# A nanobody against an FtsK gamma domain-containing protein

The target was an FtsK gamma domain-containing protein from Actinomycetes, possibly just one domain of it, and the binder was a 114-residue nanobody.

Target sequence: MSARGDRDAFLTFFAQGLAAAATATREQMLALARVQEDLVEEVRASSLSSAHAVDLVGLAVANPSFTVRTVQAEFGLSYGRANTLVGQLVDLGLLQLVSPGTHPRRFTAPRVLQVLLAGSPTQRSV

Starting nanobody: QVQLQESGGGLVQAGGSLRLSCAASGSSIDNVRTGWYRQAPGKQREFVAISKGTRIVYAGSVKGRFTISRDNAKNTVYLQMNSLEPEDTAVYYCNVIADMLAYWGQGTQVTVSA

Backbone model:
């Protein structure tokens, strides 16, 4: 008989956990959108001449880690042009090289990475 | 473990000047990306100025009026704000990106009266 009561309590507990997970995902998405907006405004205020500079911000938000070849393939650029574009955002501090001395070189946007790490269930910190 | 403390905010009349300071502890700011952001009541936070090495970028609304600088010996980032306008009223935050992490100060209030 308490099976119905226990089942209702269990379903309530389960639904609360699902709602909390959905809320955390929404907060992470909003935080990523805020980071992307900041990065875009910083790129637009810079004197970069490449038409793809804002597009690279979008790529960095969508890809926590990427290479010059990722950028080359996505934008249809020569390797040299893709490498220059990545380097320009590194010089502004919008991107950073993740793994010095290993190949291929991988890059990230630290502010994007930080949002993703803060959303981890095991790494919550104030 | 970088900690940032902003200071230098206050009330100033339009046309006036303020200098904000951001004292960093726990890590050197040498060769580190630093920046200033601001958030007015009811608005989204917006970038004001960023600096890394010799590269400096300003938001269009403050270019020519604001200057970001740093003193590595004092481990401090500055924002000199001249020709202040009421639209500059906001809480100003400094930001540092070190070891792949972004650190934020608690903010300092700047209020510009007409």
């Amino acid at each position: 008989m308490s099976a119905r009561g226990d089942r209702d309590a269990f379903l309530t507990f389960f639904a609360q956990g699902l709602a909390a997970a959905a809320t955390a995902t929404r907060e992470q998405m909003l935080a990523l959108a805020r980071v992307q907006e900041d990065l875009v405004e910083e790129v637009r205020a810079s004197s970069l001449s490449s038409a793809h500079a804002v597009d690279l911000v979008g790529l960095a938000v969508a890809n926590p880690s990427f290479t010059v070849r990722t950028v080359q393939a996505e934008f249809g650029l020569s390797y040299g042009r893709a490498n220059t574009l990545v380097g320009q955002l590194v010089d502004l501090g919008l991107l950073q090289l993740v793994s010095p001395g290993t190949h291929p070189r991988r890059f990230t946007a630290p502010r994007v990475l930080q949002v993703l790490l803060a959303g981890s269930p095991t790494q919550r910190s104030v | 473990q970088v900690q940032l403390q902003e200071s230098g905010g206050g009330l100033v009349q339009a046309g006036g000047s303020l200098r904000l300071s951001c004292a960093a502890s726990g890590s050197s700011i040498d060769n580190v990306r630093t920046g200033w952001y601001r958030q007015a009541p009811g608005k989204q936070r917006e970038f004001v100025a960023i600096s890394k090495g010799t590269r400096i970028v300003y938001a269009g609304s403050v270019k020519g009026r604001f200057t970001i600088s740093r003193d590595n010996a004092k481990n401090t980032v500055y924002l000199q704000m001249n020709s202040l306008e009421p639209e500059d009223t906001a809480v100003y935050y400094c930001n540092v990106i070190a070891d792949m992490l972004a650190y934020w100060g608690q903010g300092t209030q700047v209020t510009v009266s007409a």

The site was mostly helical. It included an acidic stretch of the target with D38, E41 and E42, a helix end and loop from V90 to Q96, and a segment from T108 to L117. The nanobody met it with all three CDR loops and with framework residues such as Y37 and F47. Numbering runs sequentially along each chain and follows no antibody scheme.

Every structure and binding outcome described here came from computer prediction, not from measurement. Each design was made from the best one so far, called the working design, and compared with it.

## CDR2 and CDR3 at target D91, P110 and Q114

The first design was R55T/I97L. In the binder's CDR2, R55 had rested against target D91 and formed a salt bridge with it, while I97 in CDR3 had lain against target P110 and R111. Together the swaps were predicted to be harmful. T55 only grazed D91 and L92, and L97 kept P110 but lost R111. Either loss could have mattered, and the starting nanobody remained the working design.

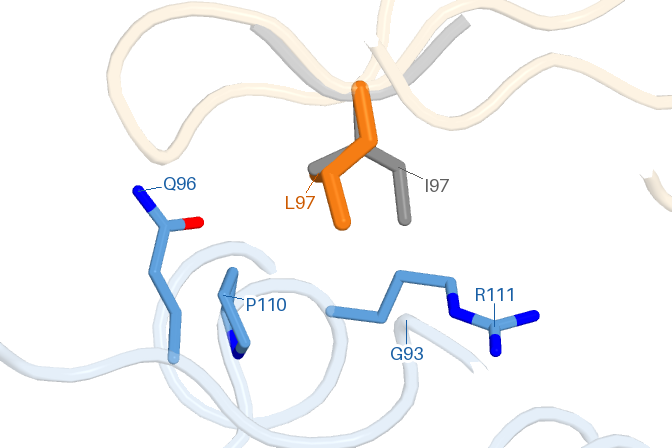
I97L is shown near target G93, Q96, P110 and R111, with the old side chain gray, the new one orange and target residues blue. The close-ups each come from a single predicted structure, whose polar contacts are dashed; the text follows the consensus of the predictions, so the two can differ.

A59S/L101Y changed A59 in CDR2, which had no steady contact with the target, and L101 in CDR3, which had leaned on target Q114. The prediction was that this pair would be very harmful. The binder could no longer be placed with confidence, so there were no new contacts to read. Both swaps added a hydroxyl group and tyrosine also added bulk, but neither could be blamed separately.

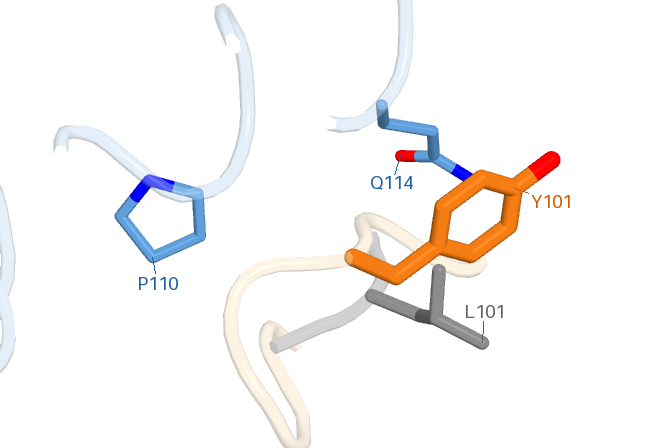
L101Y is laid onto the earlier design's pose, beside target P110 and Q114.

I97V shortened the binder side chain that touched target P110 and R111 by one carbon. It was predicted to be harmful, and the position of the binder became uncertain. Valine keeps the branching and nonpolar character of isoleucine, so the likely problem was too short a reach toward the proline ring.

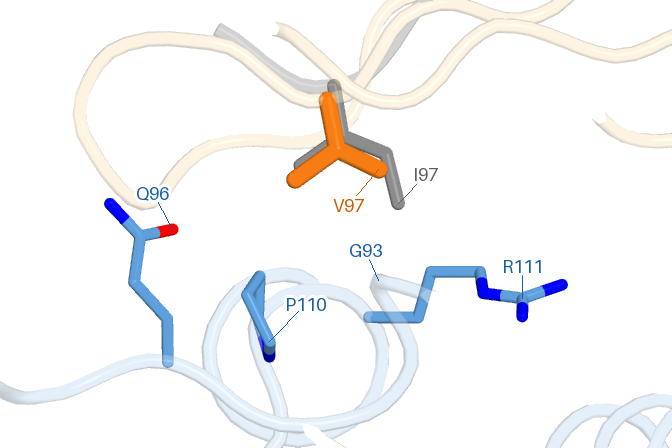
I97V appears with target G93, Q96, P110 and R111.

I97N put a polar amide in place of the same isoleucine, against target P110 and R111. This swap was predicted to be very harmful, and no reliable complex emerged. A proline ring offers an amide no hydrogen-bond partner, which may explain why asparagine fared worse than valine. The working design kept I97.

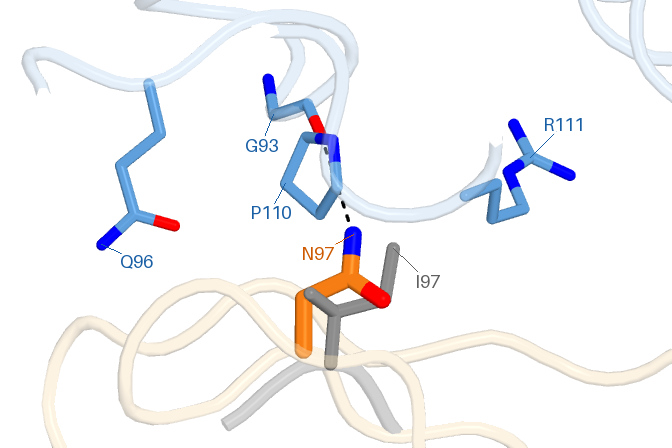
I97N is shown among target G93, Q96, P110 and R111.

## The target loop around L92 and G93

K52R exchanged one positive side chain for another in CDR2, where the binder's lysine had lain across target L92 and G93. The swap was predicted to be harmless, with about the same result as the working design. R52 still touched L92 and hydrogen-bonded to the backbone of V90 and D91. Carbonyl groups at a helix end are natural partners for arginine, but these bonds brought no clear gain, perhaps because they only replaced bonds to water. K52 stayed.

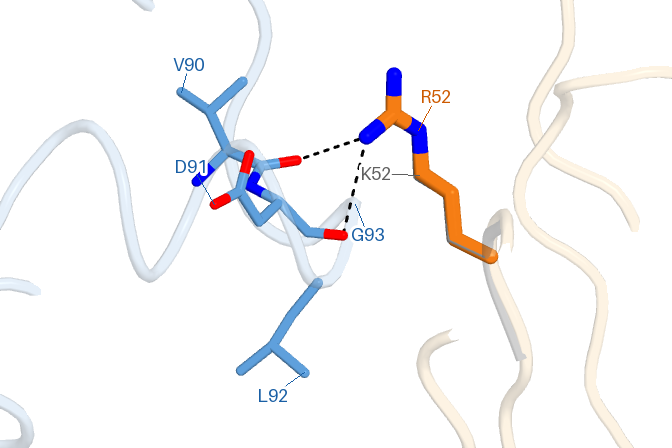
K52R is drawn beside target V90, D91, L92 and G93.

## The surface beside target E42

R33Y altered CDR1. The binder's R33 had formed a salt bridge with target E42 and rested on G93, although it also sat near the like charge of target R111. Tyrosine here was predicted to be very harmful, leaving no trustworthy placement of the binder. Any relief from repulsion by R111 was apparently outweighed by the loss of the salt bridge.

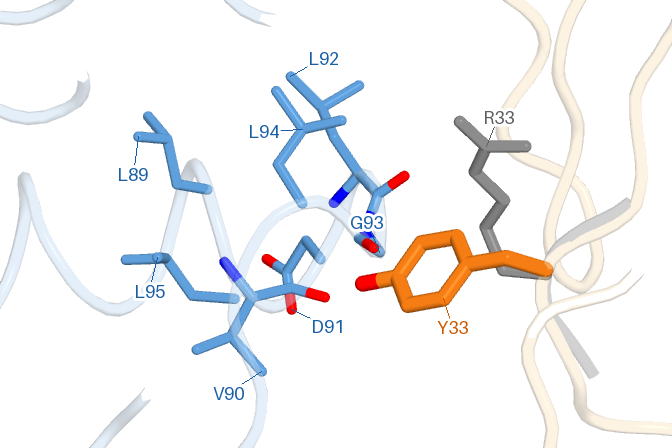
R33Y is overlaid on the earlier design's pose, along target residues L89 to L95.

R33S replaced the arginine that reached target E42 and G93 with a small polar residue. It too was predicted to be very harmful, and the binding geometry was unresolved. Since a small side chain fared poorly as well, crowding by the tyrosine ring was unlikely to be the whole explanation.

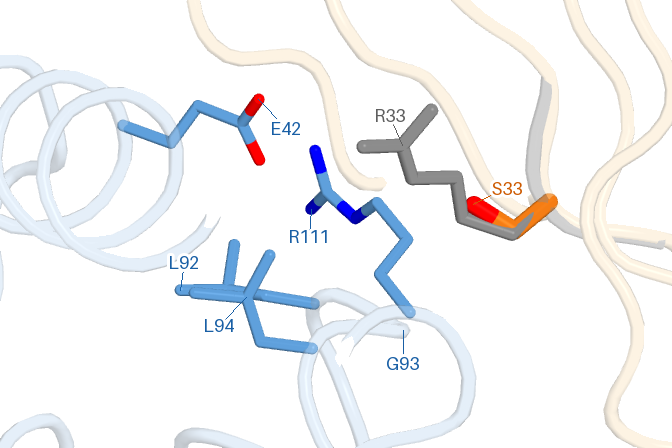
R33S is set on the earlier design's pose, with target E42, L92, G93, L94 and R111.

With R33F, a nonpolar ring took over the binder position next to target E42 and G93. The result was again predicted to be very harmful, with no dependable complex. Phenylalanine could in principle lie over a glycine, but it has nothing to offer a carboxylate in place of a positive charge.

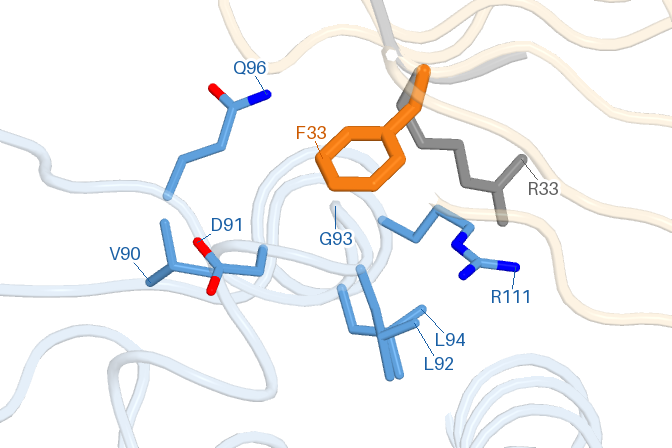
R33F is superimposed on the earlier design's pose, near target residues including L92, G93, L94 and R111.

I50Y enlarged a CDR2 residue of the binder that had been pressed against target E42. This was predicted to be very harmful, and the binder found no well-defined position. The ring may have been too large for the space beside E42, a residue that binder R33, Y37 and F47 also contacted.

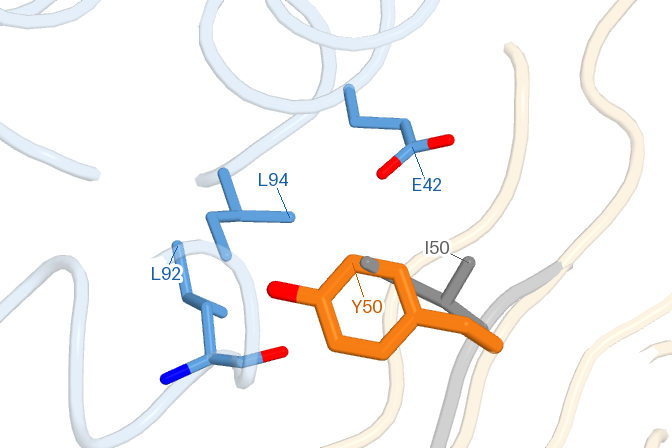
I50Y is placed on the earlier design's pose, facing target E42, L92 and L94.

I50K offered a positive charge where the binder's isoleucine had touched target E42. Despite the opposite charges, it was predicted to be very harmful and gave no credible placement. E42 already had R33 as a partner, and a lysine here may have been costly to bury. The working design was still the starting nanobody.

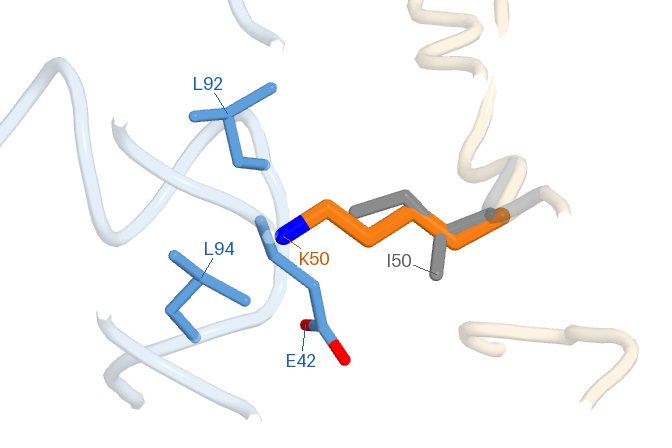
I50K is shown on the earlier design's pose, with target E42, L92 and L94.

## CDR3 at target Q96 and Q114

M100G removed the CDR3 side chain that had stretched across target Q96 and T108. Its removal was predicted to be very harmful, and the arrangement of the two proteins became unclear. Glycine probably gave up useful packing, and it may also have made the loop more flexible.

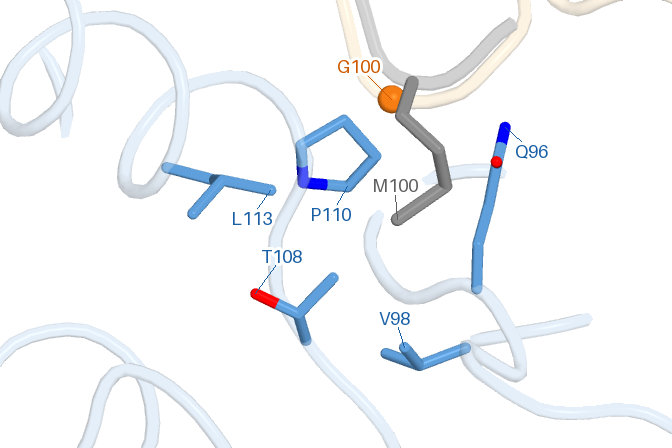
M100G is laid over the earlier design's pose, near target Q96, V98, T108, P110 and L113.

L101F put an aromatic ring where the binder's leucine had leaned on target Q114. This swap was predicted to be helpful, and it became part of the working design. F101 made only light contact with Q114, so the contacts did not explain the gain. It did show that a ring could fit here, leaving the tyrosine hydroxyl, the serine at 59 or both as suspects in A59S/L101Y.

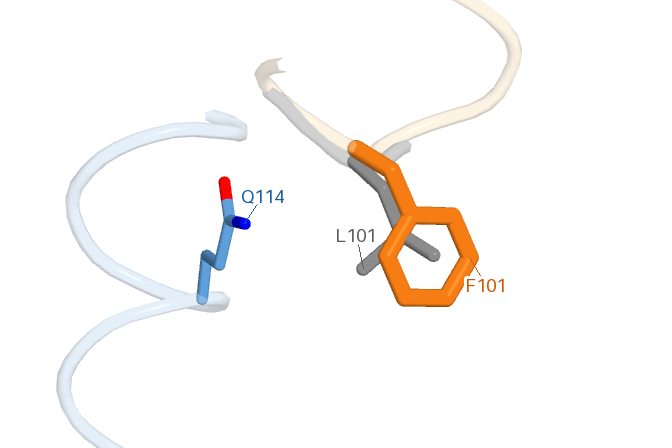
L101F is shown next to target Q114.

## Binder positions 33 and 50

R33Q, made with F101 in place, substituted a neutral amide for the arginine that paired with target E42 and touched G93. It was predicted to be very harmful, and no convincing binding mode was found. Glutamine can donate hydrogen bonds, but that apparently could not replace the charge and reach of arginine.

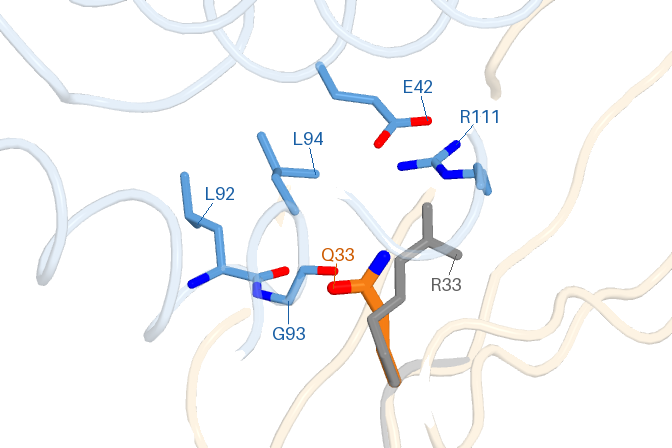
R33Q is mapped onto the earlier design's pose, with target E42, L92, G93, L94 and R111.

R33L set an aliphatic side chain in the same spot by target E42 and G93. Leucine was likewise predicted to be very harmful, with the binder's position left in doubt. It resembles the nonpolar stem of arginine, which suggested that the stem alone was not enough.

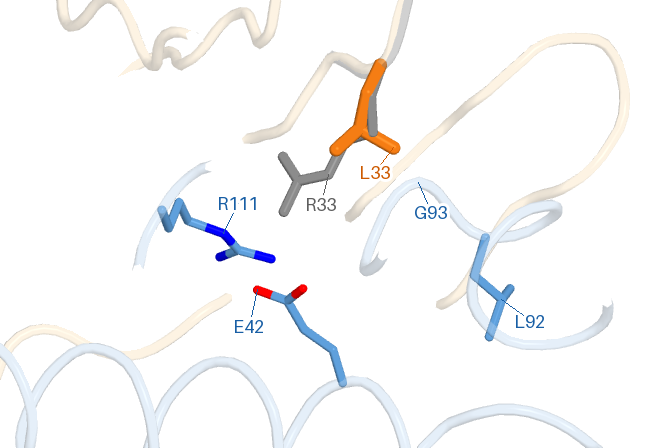
R33L is overlaid on the earlier design's pose, beside target E42, L92, G93 and R111.

R33T traded the binder's contacts through arginine with target E42 and G93 for a short, branched side chain with a hydroxyl. Once more the swap was predicted to be very harmful, and the complex was poorly defined. Like the other replacements, threonine was uncharged and could not rebuild the salt bridge.

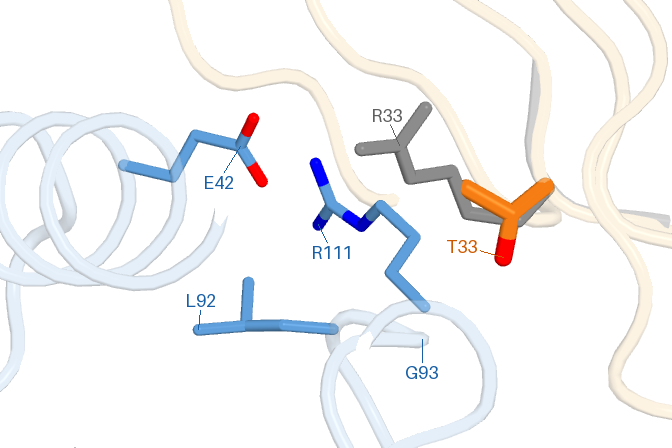
R33T is set on the earlier design's pose, near target E42, L92, G93 and R111.

R33L/I97P changed both the binder's partner for target E42 and its isoleucine against target P110 and R111. The combination was predicted to be very harmful and yielded no reliable structure. Proline might have distorted CDR3, but R33L had already been very harmful alone, so the effect of I97P could not be judged.

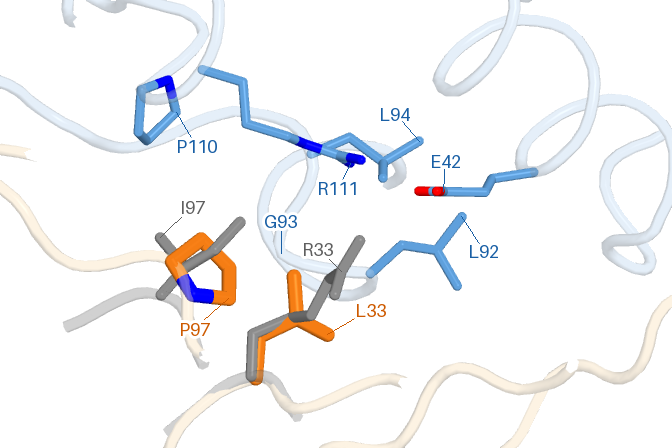
R33L/I97P is superimposed on the earlier design's pose, with target E42, L92, G93, L94, P110 and R111.

I50E introduced a negative charge where the binder's isoleucine had sat against target E42. Glutamate was predicted to be very harmful, and the binder could not be positioned with any certainty. Repulsion from E42 was a plausible cause, though the similar result with lysine suggested that this spot disfavored either charge.

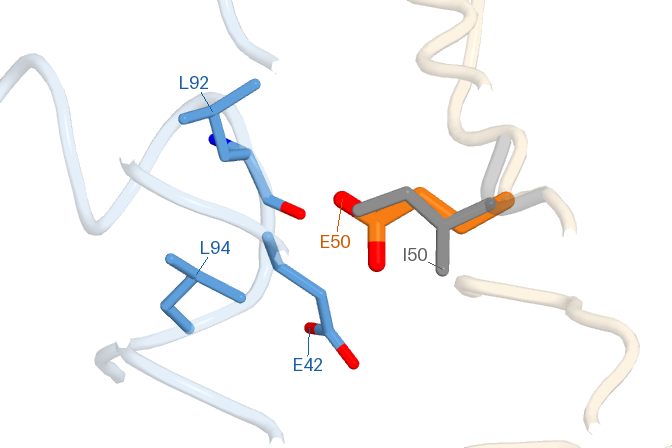
I50E is placed on the earlier design's pose, opposite target E42, L92 and L94.

I50L moved the branch point of the binder side chain on target E42 without changing its size. The swap was predicted to be helpful and joined F101 in the working design. L50 lay against E42 just as isoleucine had, so the contacts alone did not account for the gain. A slightly better fit was possible, and the results with tyrosine, lysine and glutamate were consistent with a snug space for a medium, nonpolar residue.

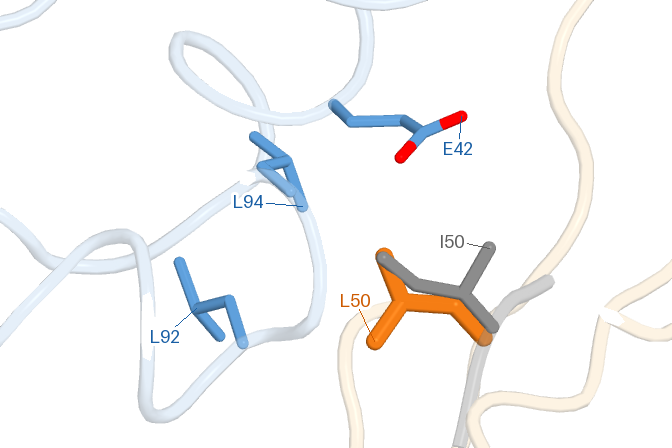
I50L is drawn with target E42, L92 and L94.

## The contacts at target D91 and R111

R55K/A102M altered CDR2 and CDR3 together. Binder R55 had been salt-bridged to target D91, while A102 by then touched target R111 and made a backbone hydrogen bond to Q114. The pair was predicted to be helpful and was carried forward. K55 lay against D91 and L92 without the salt bridge, M102 kept both contacts of the alanine, and I97 no longer touched R111. The longer methionine may have covered R111 better, but neither swap was tested alone. The salt bridge to D91 was evidently dispensable in this combination.

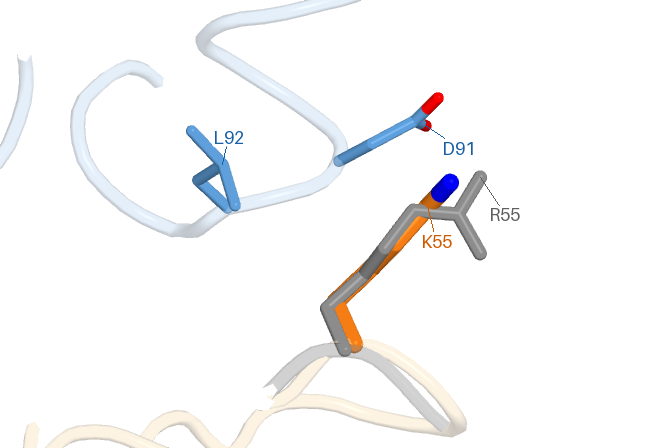
R55K is shown beside target D91 and L92.

## The interface as a whole

The best design overall carried I50L/R55K/L101F/A102M. It was predicted to be far better than the starting nanobody, and its interface was modelled with confidence.

Final nanobody: QVQLQESGGGLVQAGGSLRLSCAASGSSIDNVRTGWYRQAPGKQREFVALSKGTKIVYAGSVKGRFTISRDNAKNTVYLQMNSLEPEDTAVYYCNVIADMFMYWGQGTQVTVSA

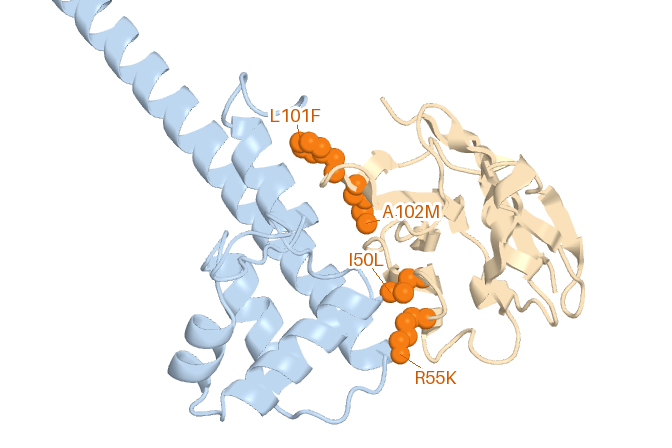
The whole final complex is shown with the target pale blue, the binder pale orange and the side chains that differ from the start as orange spheres.

The predictions favored a binder built around target E42, with arginine at binder position 33 to form a salt bridge and a medium aliphatic residue, preferably leucine, at 50. In the framework, Y37 hydrogen-bonded to E42 and F47 covered target E41, E42 and A45, though neither was varied.

In CDR3, the predictions favored sizeable nonpolar side chains: isoleucine at 97 on target P110, methionine at 100 on Q96, and phenylalanine at 101, which in the final complex rested on Q114 and L117. Methionine at 102, against target R111, was supported only together with lysine at 55. At 52, lysine and arginine served about equally beside target L92.

The changes the predictions advised against were an uncharged residue at 33, a charge or a bulky ring at 50, a shorter or polar side chain at 97, and glycine at 100.